The difficulty of this site is that it is greasy and polar at once. Two helices and the loops beside them present a few aliphatic side chains, which reward close, water-excluding packing. Around them sit a histidine, an arginine, acidic groups and small hydroxyl-bearing serines, which reward a well-placed partner of the right charge or polarity. A binder has to fill the greasy part without leaving the polar part unsatisfied.

The target is a DUF460 domain-containing protein from an unclassified member of Candidatus Nanohaloarchaea, and the binder is a nanobody, a single antibody domain that makes contact mainly through three loops, CDR1 to CDR3. All the structures and binding outcomes below are computed; none has been measured in a laboratory.

Target sequence: MNEKPLIIGIDPGNTSAVAALNLNGETEFLISRKEFSHHEIIRIIVENGYPLVIAADREEIPSTVNKIASSLGAKKFTPENDLSRRRKDKLGKGDNSHEKDAYASALHAYKSLSKQIRKINSRAETDSEKLDVARKHLLKT

Starting nanobody sequence: QVQLQESGGGLVQAGGSLRLSCAASGSNLSGASMGWYRQAPGKQREFVAISRASIGIVAGSVKGRFTISRDNAKNTVYLQMNSLEPEDTAVYYCNVYIGGGEYWGQGTQVTVSA

The predicted pose of the binder on its target:
Amino acid sequence: MNEKPLIIGIDPGNTSAVAALNLNGETEFLISRKEFSHHEIIRIIVENGYPLVIAADREEIPSTVNKIASSLGAKKFTPENDLSRRRKDKLGKGDNSHEKDAYASALHAYKSLSKQIRKINSRAETDSEKLDVARKHLLKT
Amino acid sequence: QVQLQESGGGLVQAGGSLRLSCAASGSNLSGASMGWYRQAPGKQREFVAISRASIGIVAGSVKGRFTISRDNAKNTVYLQMNSLEPEDTAVYYCNVYIGGGEYWGQGTQVTVSA
Repeated sequence: MNEKPLIIGIDPGNTSAVAALNLNGETEFLISRKEFSHHEIIRIIVENGYPLVIAADREEIPSTVNKIASSLGAKKFTPENDLSRRRKDKLGKGDNSHEKDAYASALHAYKSLSKQIRKINSRAETDSEKLDVARKHLLKT
Repeated sequence: QVQLQESGGGLVQAGGSLRLSCAASGSNLSGASMGWYRQAPGKQREFVAISRASIGIVAGSVKGRFTISRDNAKNTVYLQMNSLEPEDTAVYYCNVYIGGGEYWGQGTQVTVSA
């Protein structure tokens, strides 16, 4: 049973990568694939938890990331300015540059939403309760 | 092998309702991801809804109008479609993921007339 709230970072391209963090900032999964289809990305996300946030590393959300976020009803997160290569190198984890960029997107969103995330964590203990709190306080904003 | 049988499609007037069913055989699907995609003429197949365990997610474009549910005893997933609009006209496909395998139904036509 996997209602775990997730903060998702997606790096789209010929090789796409998806990173997922839980509300404690811990990595739930990090994966990249050539020709990583929309429905495969949706499936892997939903198999591992509930996508609260879907993030990119650019101020203007890439069309692929926007479509997936809209499909899943997730909060879209983008940085105020494109994340620099240096910032992504500092934040990133993974076996290749795509995974590192996806991870950096997720972690930046996690840090940027830290106040809201702490509120969720303080008001709820179970994943189901956290989703209820998130629906009221994160997804409506 | 998992086999999927879809039913419940048809012609309906705008504002109407339909309930799609997708019955699965050949495996216990209680832990599976089960969902619906649709494809309108000349368009790419798009996500409509997915159910896994106690979670159901519907696409933003149908939120508030469509509800996904499942009956694990019958190995069946349902898509309740209310307040249908002509833009909902498409072939609707059932999709199931279990044990690393992906399965698609044959599709059922939904046509919403003005």

Residues are numbered sequentially along each chain, not by an antibody scheme. In the starting model, binder Tyr37 and Phe47, both in the framework, pack on target His39 and on target Ile42, Ser71 and Leu72, respectively. From CDR2, Ile50 and Arg52 lie against target Val46, with Arg52 also touching Glu47; Ser54 hydrogen-bonds to Glu3; Ile55 and Ile57 cover the loop around Tyr50. From CDR3, Tyr97 packs on target Arg43 and Glu102 hydrogen-bonds to His39. Each design below is compared with the parent sequence, meaning the best one so far.

## Design 1: positions 50, 52, 55 and 97

This design combines p.Ile50Leu, p.Arg52Lys, p.Ile55Gln and p.Tyr97Ser. Built from the parent sequence, it is predicted to be the weaker binder toward the target, so the parent stays as it was.

In the parent, Ile50 packs on target Val46, Arg52 on Val46 and Glu47, Ile55 on Glu3 and Tyr50, and Tyr97 on Arg43. The model does not settle on a reliable placement for the variant, so its new contacts cannot be read. One plausible reason for the loss is that Ser97 is too small to cover Arg43 as the tyrosine ring does, but four changes arrive together and none can be singled out.

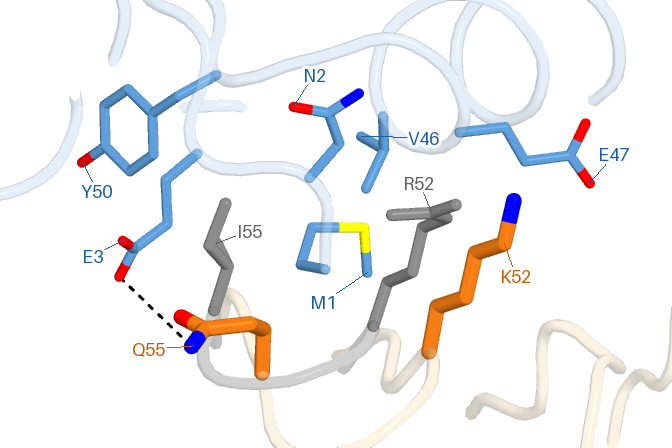
Binder changes p.Arg52Lys and p.Ile55Gln, with the old side chains in gray, the new ones in orange and target residues Met1, Asn2, Glu3, Val46, Glu47 and Tyr50 in blue. Each close-up shows one of several predicted models, with close polar atoms joined by dashes; only those that persist from model to model count as bonds in the text.

## Design 2: positions 97 and 102

The changes are p.Tyr97Phe and p.Glu102Asp, both in CDR3. As long as both are included, the binder is expected to outbind the parent sequence, and the pair is carried forward.

The contacts hardly move. Phe97 still packs on target Arg43, as Tyr97 did. Asp102 keeps the hydrogen bond to target His39 that Glu102 made, although its negative charge now lies close to that of target Glu40, which should be a mild drawback. The contacts therefore do not explain the gain, nor do they show which change brings it.

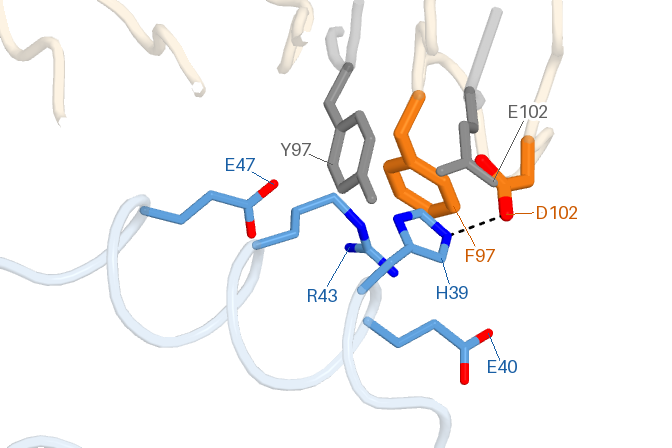
Binder changes p.Tyr97Phe and p.Glu102Asp beside target residues His39, Glu40, Arg43 and Glu47.

## Design 3: position 53

Here a single CDR2 residue is replaced: p.Ala53Pro. The change is predicted to be a loss for binding, and the parent sequence is kept.

The small side chain of Ala53 packs on target Met1. With proline there, the model gives no placement firm enough to read contacts from. Proline restricts the backbone, so it may hinder the loop from taking up the shape it had with alanine; that is an inference, not something the model shows.

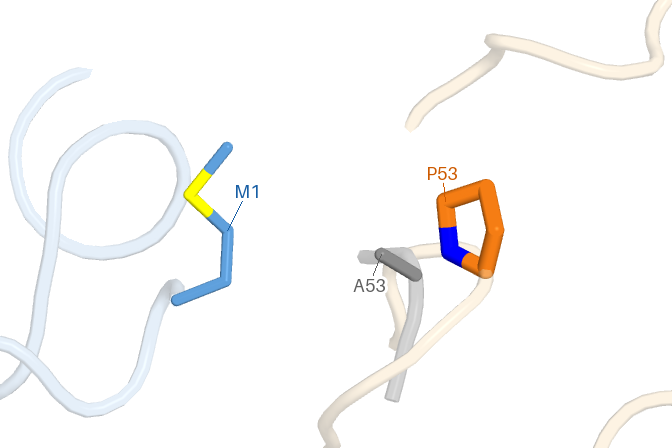
Binder change p.Ala53Pro near target residue Met1.

## Design 4: position 59

The change is p.Ala59Asn, near the end of CDR2. This variant is predicted to show far stronger binding than the parent sequence, and it becomes the new parent.

Ala59 faces target Ser71 but makes only marginal contact with it. Asn59 is larger and packs against that serine. The likely reason for the gain is that a longer, polar side chain suits a small hydroxyl-bearing residue better than a methyl group that falls short of it.

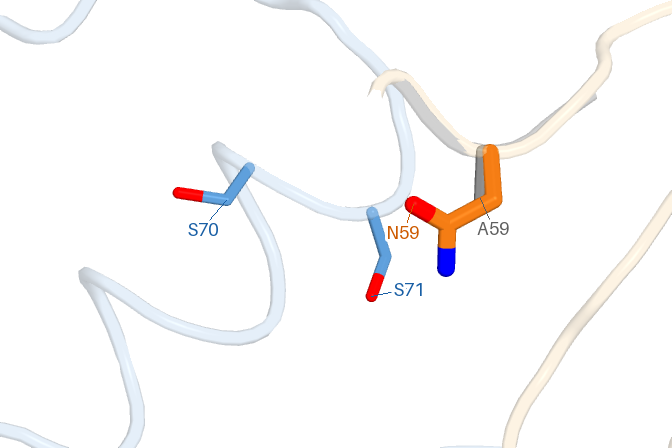
Binder change p.Ala59Asn facing target residues Ser70 and Ser71.

## Design 5: positions 50, 52, 59 and 97

Four changes are made at once: p.Ile50Val, p.Arg52Gln, p.Asn59Asp and p.Phe97Leu. The set is predicted to be strongly affinity-reducing, and none of it is kept.

All four positions touch the target in the parent: Ile50 on Val46, Arg52 on Val46 and Glu47, Asn59 on Ser71, and Phe97 on Arg43. The variant has no trustworthy modelled placement, so the fate of each contact is unknown. Replacing Arg52 with glutamine does remove a positive charge from beside the acidic Glu47, which may contribute, but the share of each change cannot be separated.

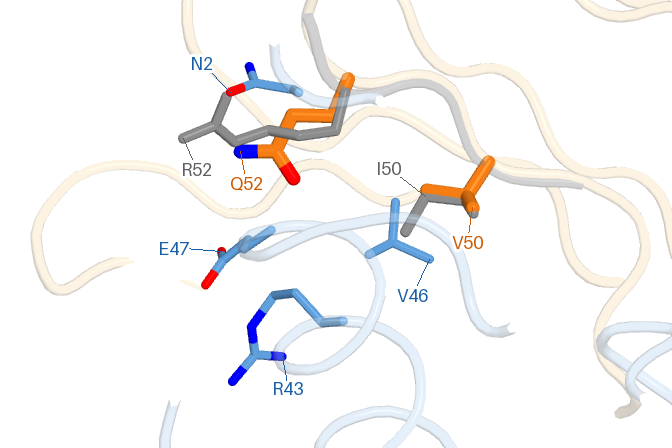
Binder changes p.Arg52Gln and p.Ile50Val, laid onto the pose of the earlier design, with target residues Asn2, Arg43, Val46 and Glu47.

## Design 6: positions 29, 32, 53 and 99

This set spreads across all three loops: p.Leu29Phe and p.Ala32Ser in CDR1, p.Ala53Leu in CDR2 and p.Gly99Asn in CDR3. With it, predicted binding comes out stronger than for the parent sequence, and all four changes are carried forward.

Only position 53 touches the target directly. In this parent Ala53 packs on target Asn2, and Leu53 does the same with a larger side chain. Positions 29, 32 and 99 have no lasting contact before or after. Elsewhere, binder Ser54 now packs on target Glu3 and Asp102 packs on His39. The extra bulk of Leu53 may help cover the edge of the site, but the gain belongs to the set, not to any one member.

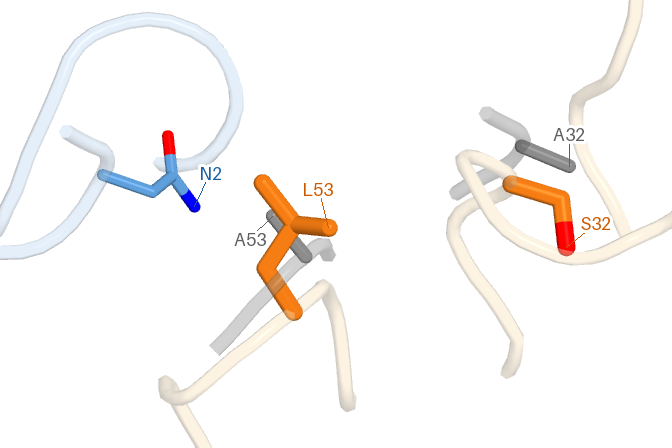
Binder changes p.Ala53Leu and p.Ala32Ser, with target residue Asn2.

## Design 7: position 31

The change is p.Gly31Asn in CDR1. Toward the target, the variant is predicted to be neither stronger nor weaker than the parent sequence, which is retained.

Neither Gly31 nor Asn31 makes a steady contact with the target. A side chain that meets nothing on the other surface has little direct means of altering binding, which fits the flat result.

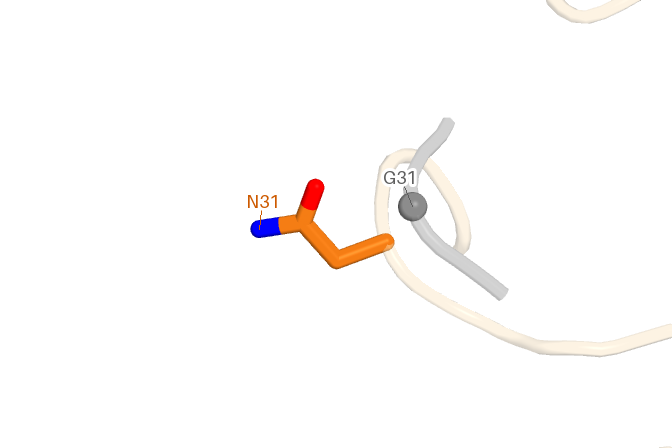
Binder change p.Gly31Asn, with no target residue close enough to be drawn.

## Design 8: positions 57 and 59

Two CDR2 residues change: p.Ile57Val and p.Asn59Ala. As long as both are included, the binder is expected to underperform the parent sequence by a wide margin, and the parent stays.

Ile57 packs on target Tyr50, Pro51 and Leu72; Val57 is found against Val46 instead. Asn59 both packs on and hydrogen-bonds to Ser71, whereas Ala59 scarcely reaches it. The rest of the interface shifts too: Leu53 leaves Asn2 and Ser54 leaves Glu3, while Ser33 and Ile50 pick up Arg43 and Ser33 also hydrogen-bonds to Glu47. These new contacts evidently do not compensate in the model. This pair alone cannot say which change matters more.

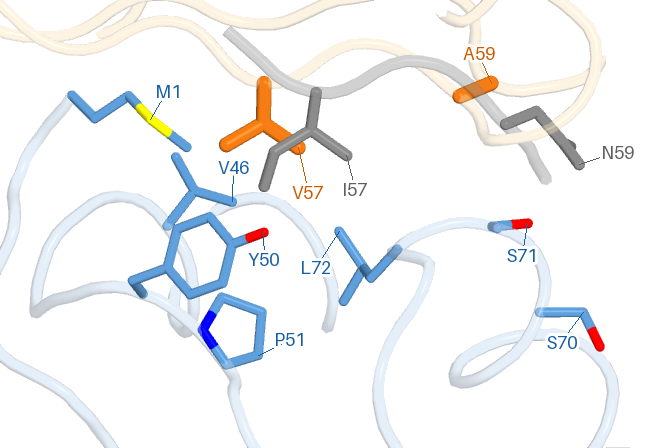
Binder changes p.Ile57Val and p.Asn59Ala, with target residues Met1, Val46, Tyr50, Pro51, Ser70, Ser71 and Leu72.

## Design 9: position 59

Now p.Asn59Ala stands by itself. It is predicted to be a large loss for binding, and the parent sequence keeps its asparagine.

The hydrogen bond and the packing on target Ser71 both go, leaving Ala59 with marginal contact. The backbone hydrogen bond between binder Gly60 and target Ser70 disappears as well, as does the packing of Ser54 on Glu3. Alanine cannot hydrogen-bond through its side chain, which probably accounts for much of the drop. In the predictions, this change is enough to cause a large loss without any help from position 57.

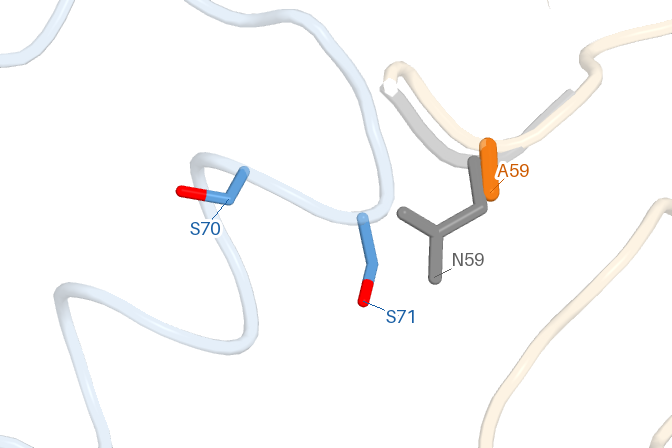
Binder change p.Asn59Ala beside target residues Ser70 and Ser71.

## Design 10: position 59

The same position is tried with p.Asn59Ser. The variant is predicted to show weaker binding than the parent sequence, which therefore remains in place.

Ser59 still packs on target Ser71, but the hydrogen bond made by Asn59 is gone. Serine is polar yet shorter, so it may simply not extend far enough. The predicted loss is plain but less severe than with alanine, in keeping with a contact that is only partly lost.

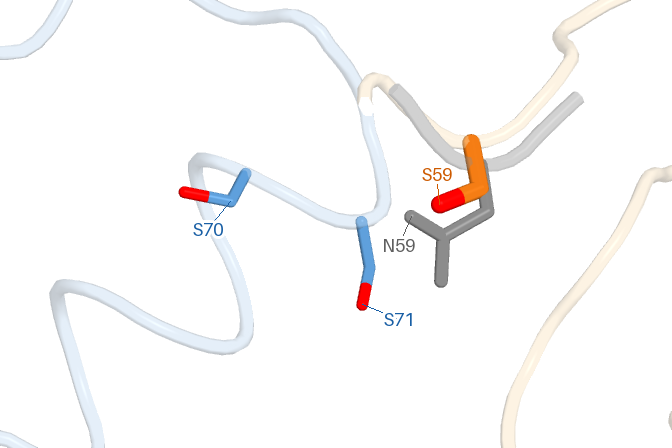
Binder change p.Asn59Ser beside target residues Ser70 and Ser71.

## Design 11: position 33

The change is p.Ser33Ala, in CDR1. It is predicted to be affinity-neutral, and the parent sequence stays unchanged.

In the parent pose Ser33 has no steady contact with the target, and neither does Ala33. Removing a hydroxyl that has no partner across the interface would be expected to cost little.

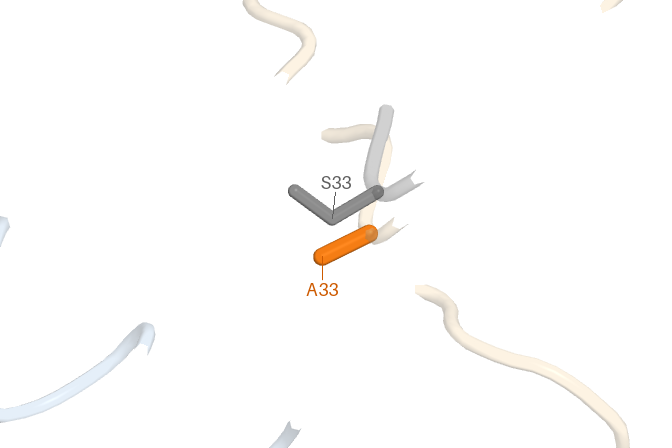
Binder change p.Ser33Ala, with no target residue close enough to be drawn.

## Design 12: position 101

In CDR3, p.Gly101Arg swaps the smallest residue for a long, positively charged one. With it, predicted binding comes out about equal to that of the parent sequence, and the change is not kept.

Neither Gly101 nor Arg101 forms a steady contact with the target, so the added charge appears to find no partner there.

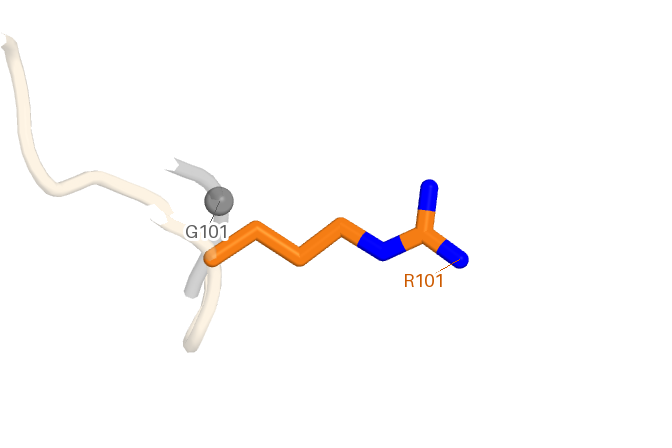
Binder change p.Gly101Arg, with no target residue close enough to be drawn.

## Design 13: positions 31 and 58

This design pairs p.Gly31Asn with p.Val58Pro. Toward the target it is predicted to be the weaker binder, so the parent sequence is retained.

Asn31 again meets nothing, and position 58 only grazes target Ser71 with either side chain. The losses lie next door: Asn59 gives up its hydrogen bond to Ser71, and Ser54 no longer packs on Glu3, while Leu53 gains contact with Met1. Because p.Gly31Asn is predicted to be neutral by itself, suspicion falls on p.Val58Pro. A rigid proline beside Asn59 may disturb how that residue is presented.

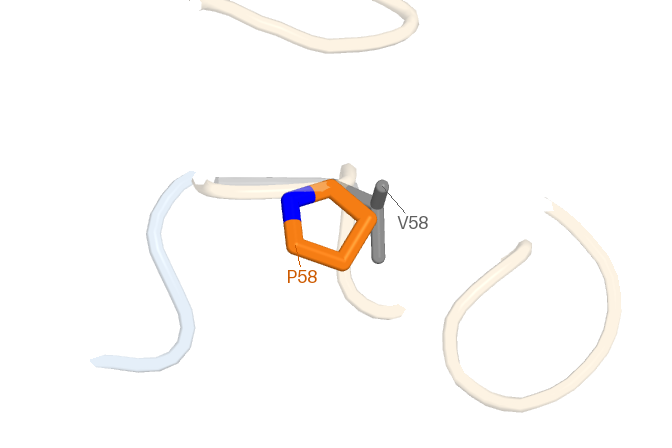
Binder change p.Val58Pro, with no target residue close enough to be drawn.

## Design 14: position 102

The change is p.Asp102Asn in CDR3, which removes a negative charge while barely altering size. As long as it is included, the binder is expected to fall far short of the parent sequence, and Asp102 is kept.

Asp102 hydrogen-bonds to target His39 and packs on it. Asn102 makes only slight contact there, and the hydrogen bond between Asn59 and target Ser71 is lost too. Since the two side chains are so alike in size, the missing charge is the likely cause: an acid suits a histidine, which can carry a positive charge, better than a neutral amide does.

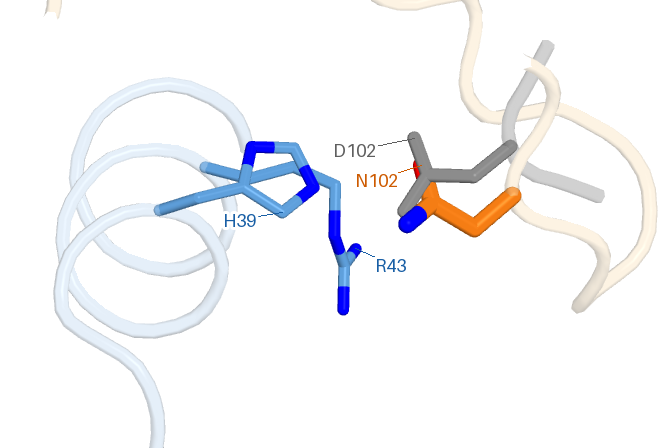
Binder change p.Asp102Asn beside target residues His39 and Arg43.

## Design 15: position 56

The change is p.Gly56Asn, in CDR2. It is predicted to be a gain for binding, and it joins the parent sequence.

Neither Gly56 nor Asn56 has a steady contact with the target, so the contacts do not explain the improvement. Asparagine gives the backbone less freedom than glycine, and a steadier loop might help, but that remains a guess.

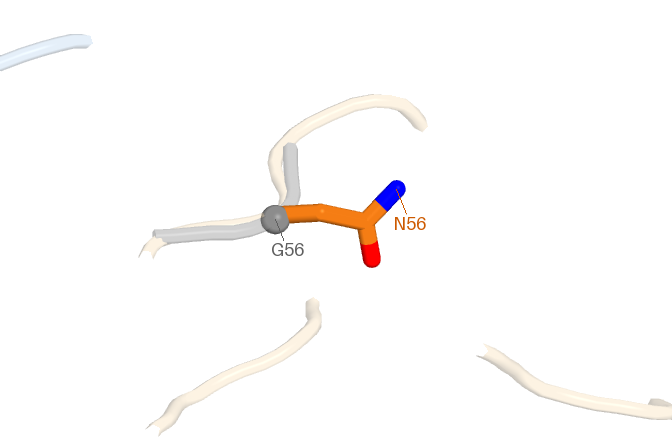
Binder change p.Gly56Asn, with no target residue close enough to be drawn.

## Design 16: position 57

The change is p.Ile57Trp, in CDR2. The variant is predicted to show far weaker binding than the parent sequence, which is left as it stands.

Ile57 packs on target Tyr50, Pro51 and Leu72. Trp57 keeps Leu72, moves onto Val46 and loses the other two. Its neighbours suffer as well: Phe47 no longer packs on Leu72, and Ile50 and Arg52 both come away from Val46. Tryptophan is probably too bulky for this spot and displaces residues that already fit.

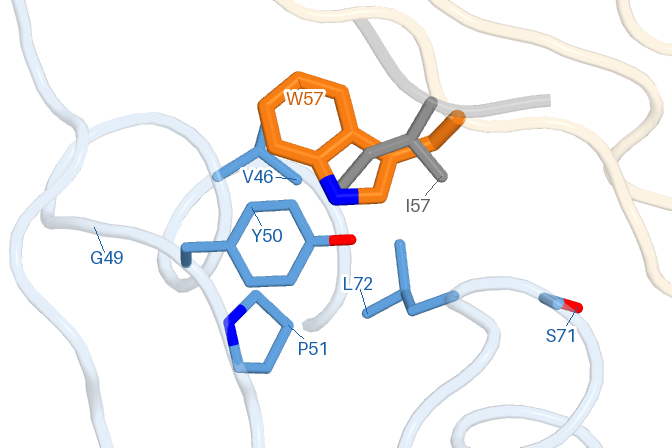
Binder change p.Ile57Trp, with target residues Val46, Gly49, Tyr50, Pro51, Ser71 and Leu72.

## The best design and what the site wants

The best design is the parent sequence as it stands after p.Gly56Asn, and it is predicted to bind far more strongly than the starting nanobody. It carries p.Leu29Phe, p.Ala32Ser, p.Ala53Leu, p.Gly56Asn, p.Ala59Asn, p.Tyr97Phe, p.Gly99Asn and p.Glu102Asp.

Final nanobody sequence: QVQLQESGGGLVQAGGSLRLSCAASGSNFSGSSMGWYRQAPGKQREFVAISRLSINIVNGSVKGRFTISRDNAKNTVYLQMNSLEPEDTAVYYCNVFINGGDYWGQGTQVTVSA

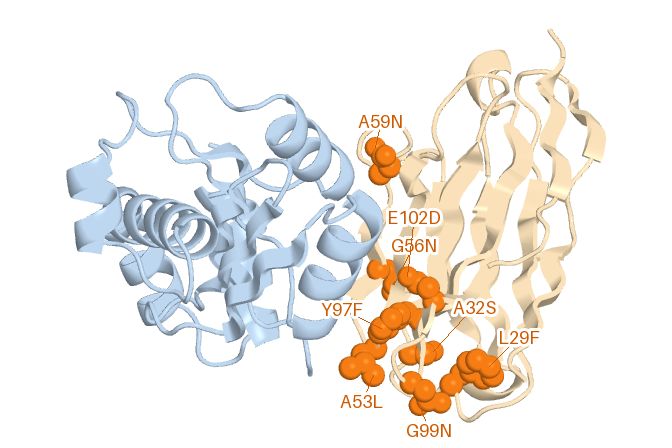
The whole final complex, with the target in pale blue, the binder in pale orange and the side chains that differ from the start as orange spheres.

The predictions favor a binder that treats the two halves of this site differently. On the polar side, position 59 gives the clearest lesson: it wants asparagine, which packs on and hydrogen-bonds to target Ser71. Serine is worse and alanine far worse; aspartate appears only in a failed combination. Position 102 wants an acid facing target His39. Both glutamate and aspartate make the hydrogen bond, while the neutral asparagine is a large predicted loss.

On the greasy side, position 57 favors isoleucine against target Tyr50, Pro51 and Leu72. Tryptophan is far worse, and valine is untested without a second, damaging change. Phe47 covers target Ile42, Ser71 and Leu72, and Tyr37 packs on His39; neither was varied. Ile50, Arg52 and Ile55 make sensible contacts with Val46, Glu47 and the Tyr50 loop, but their replacements failed only in groups, so their individual worth is uncertain. The same caution applies to position 97, where an aromatic ring on target Arg43 is present in every successful design.

Proline in CDR2 is best avoided: it is unfavorable at position 53 and probably at 58. Leucine at 53 came with a gain, though in company. Positions 31, 33 and 101 tolerate the changes tried and offer little leverage, while the benefit of Asn56 is a reminder that a residue can matter in the predictions without touching the target.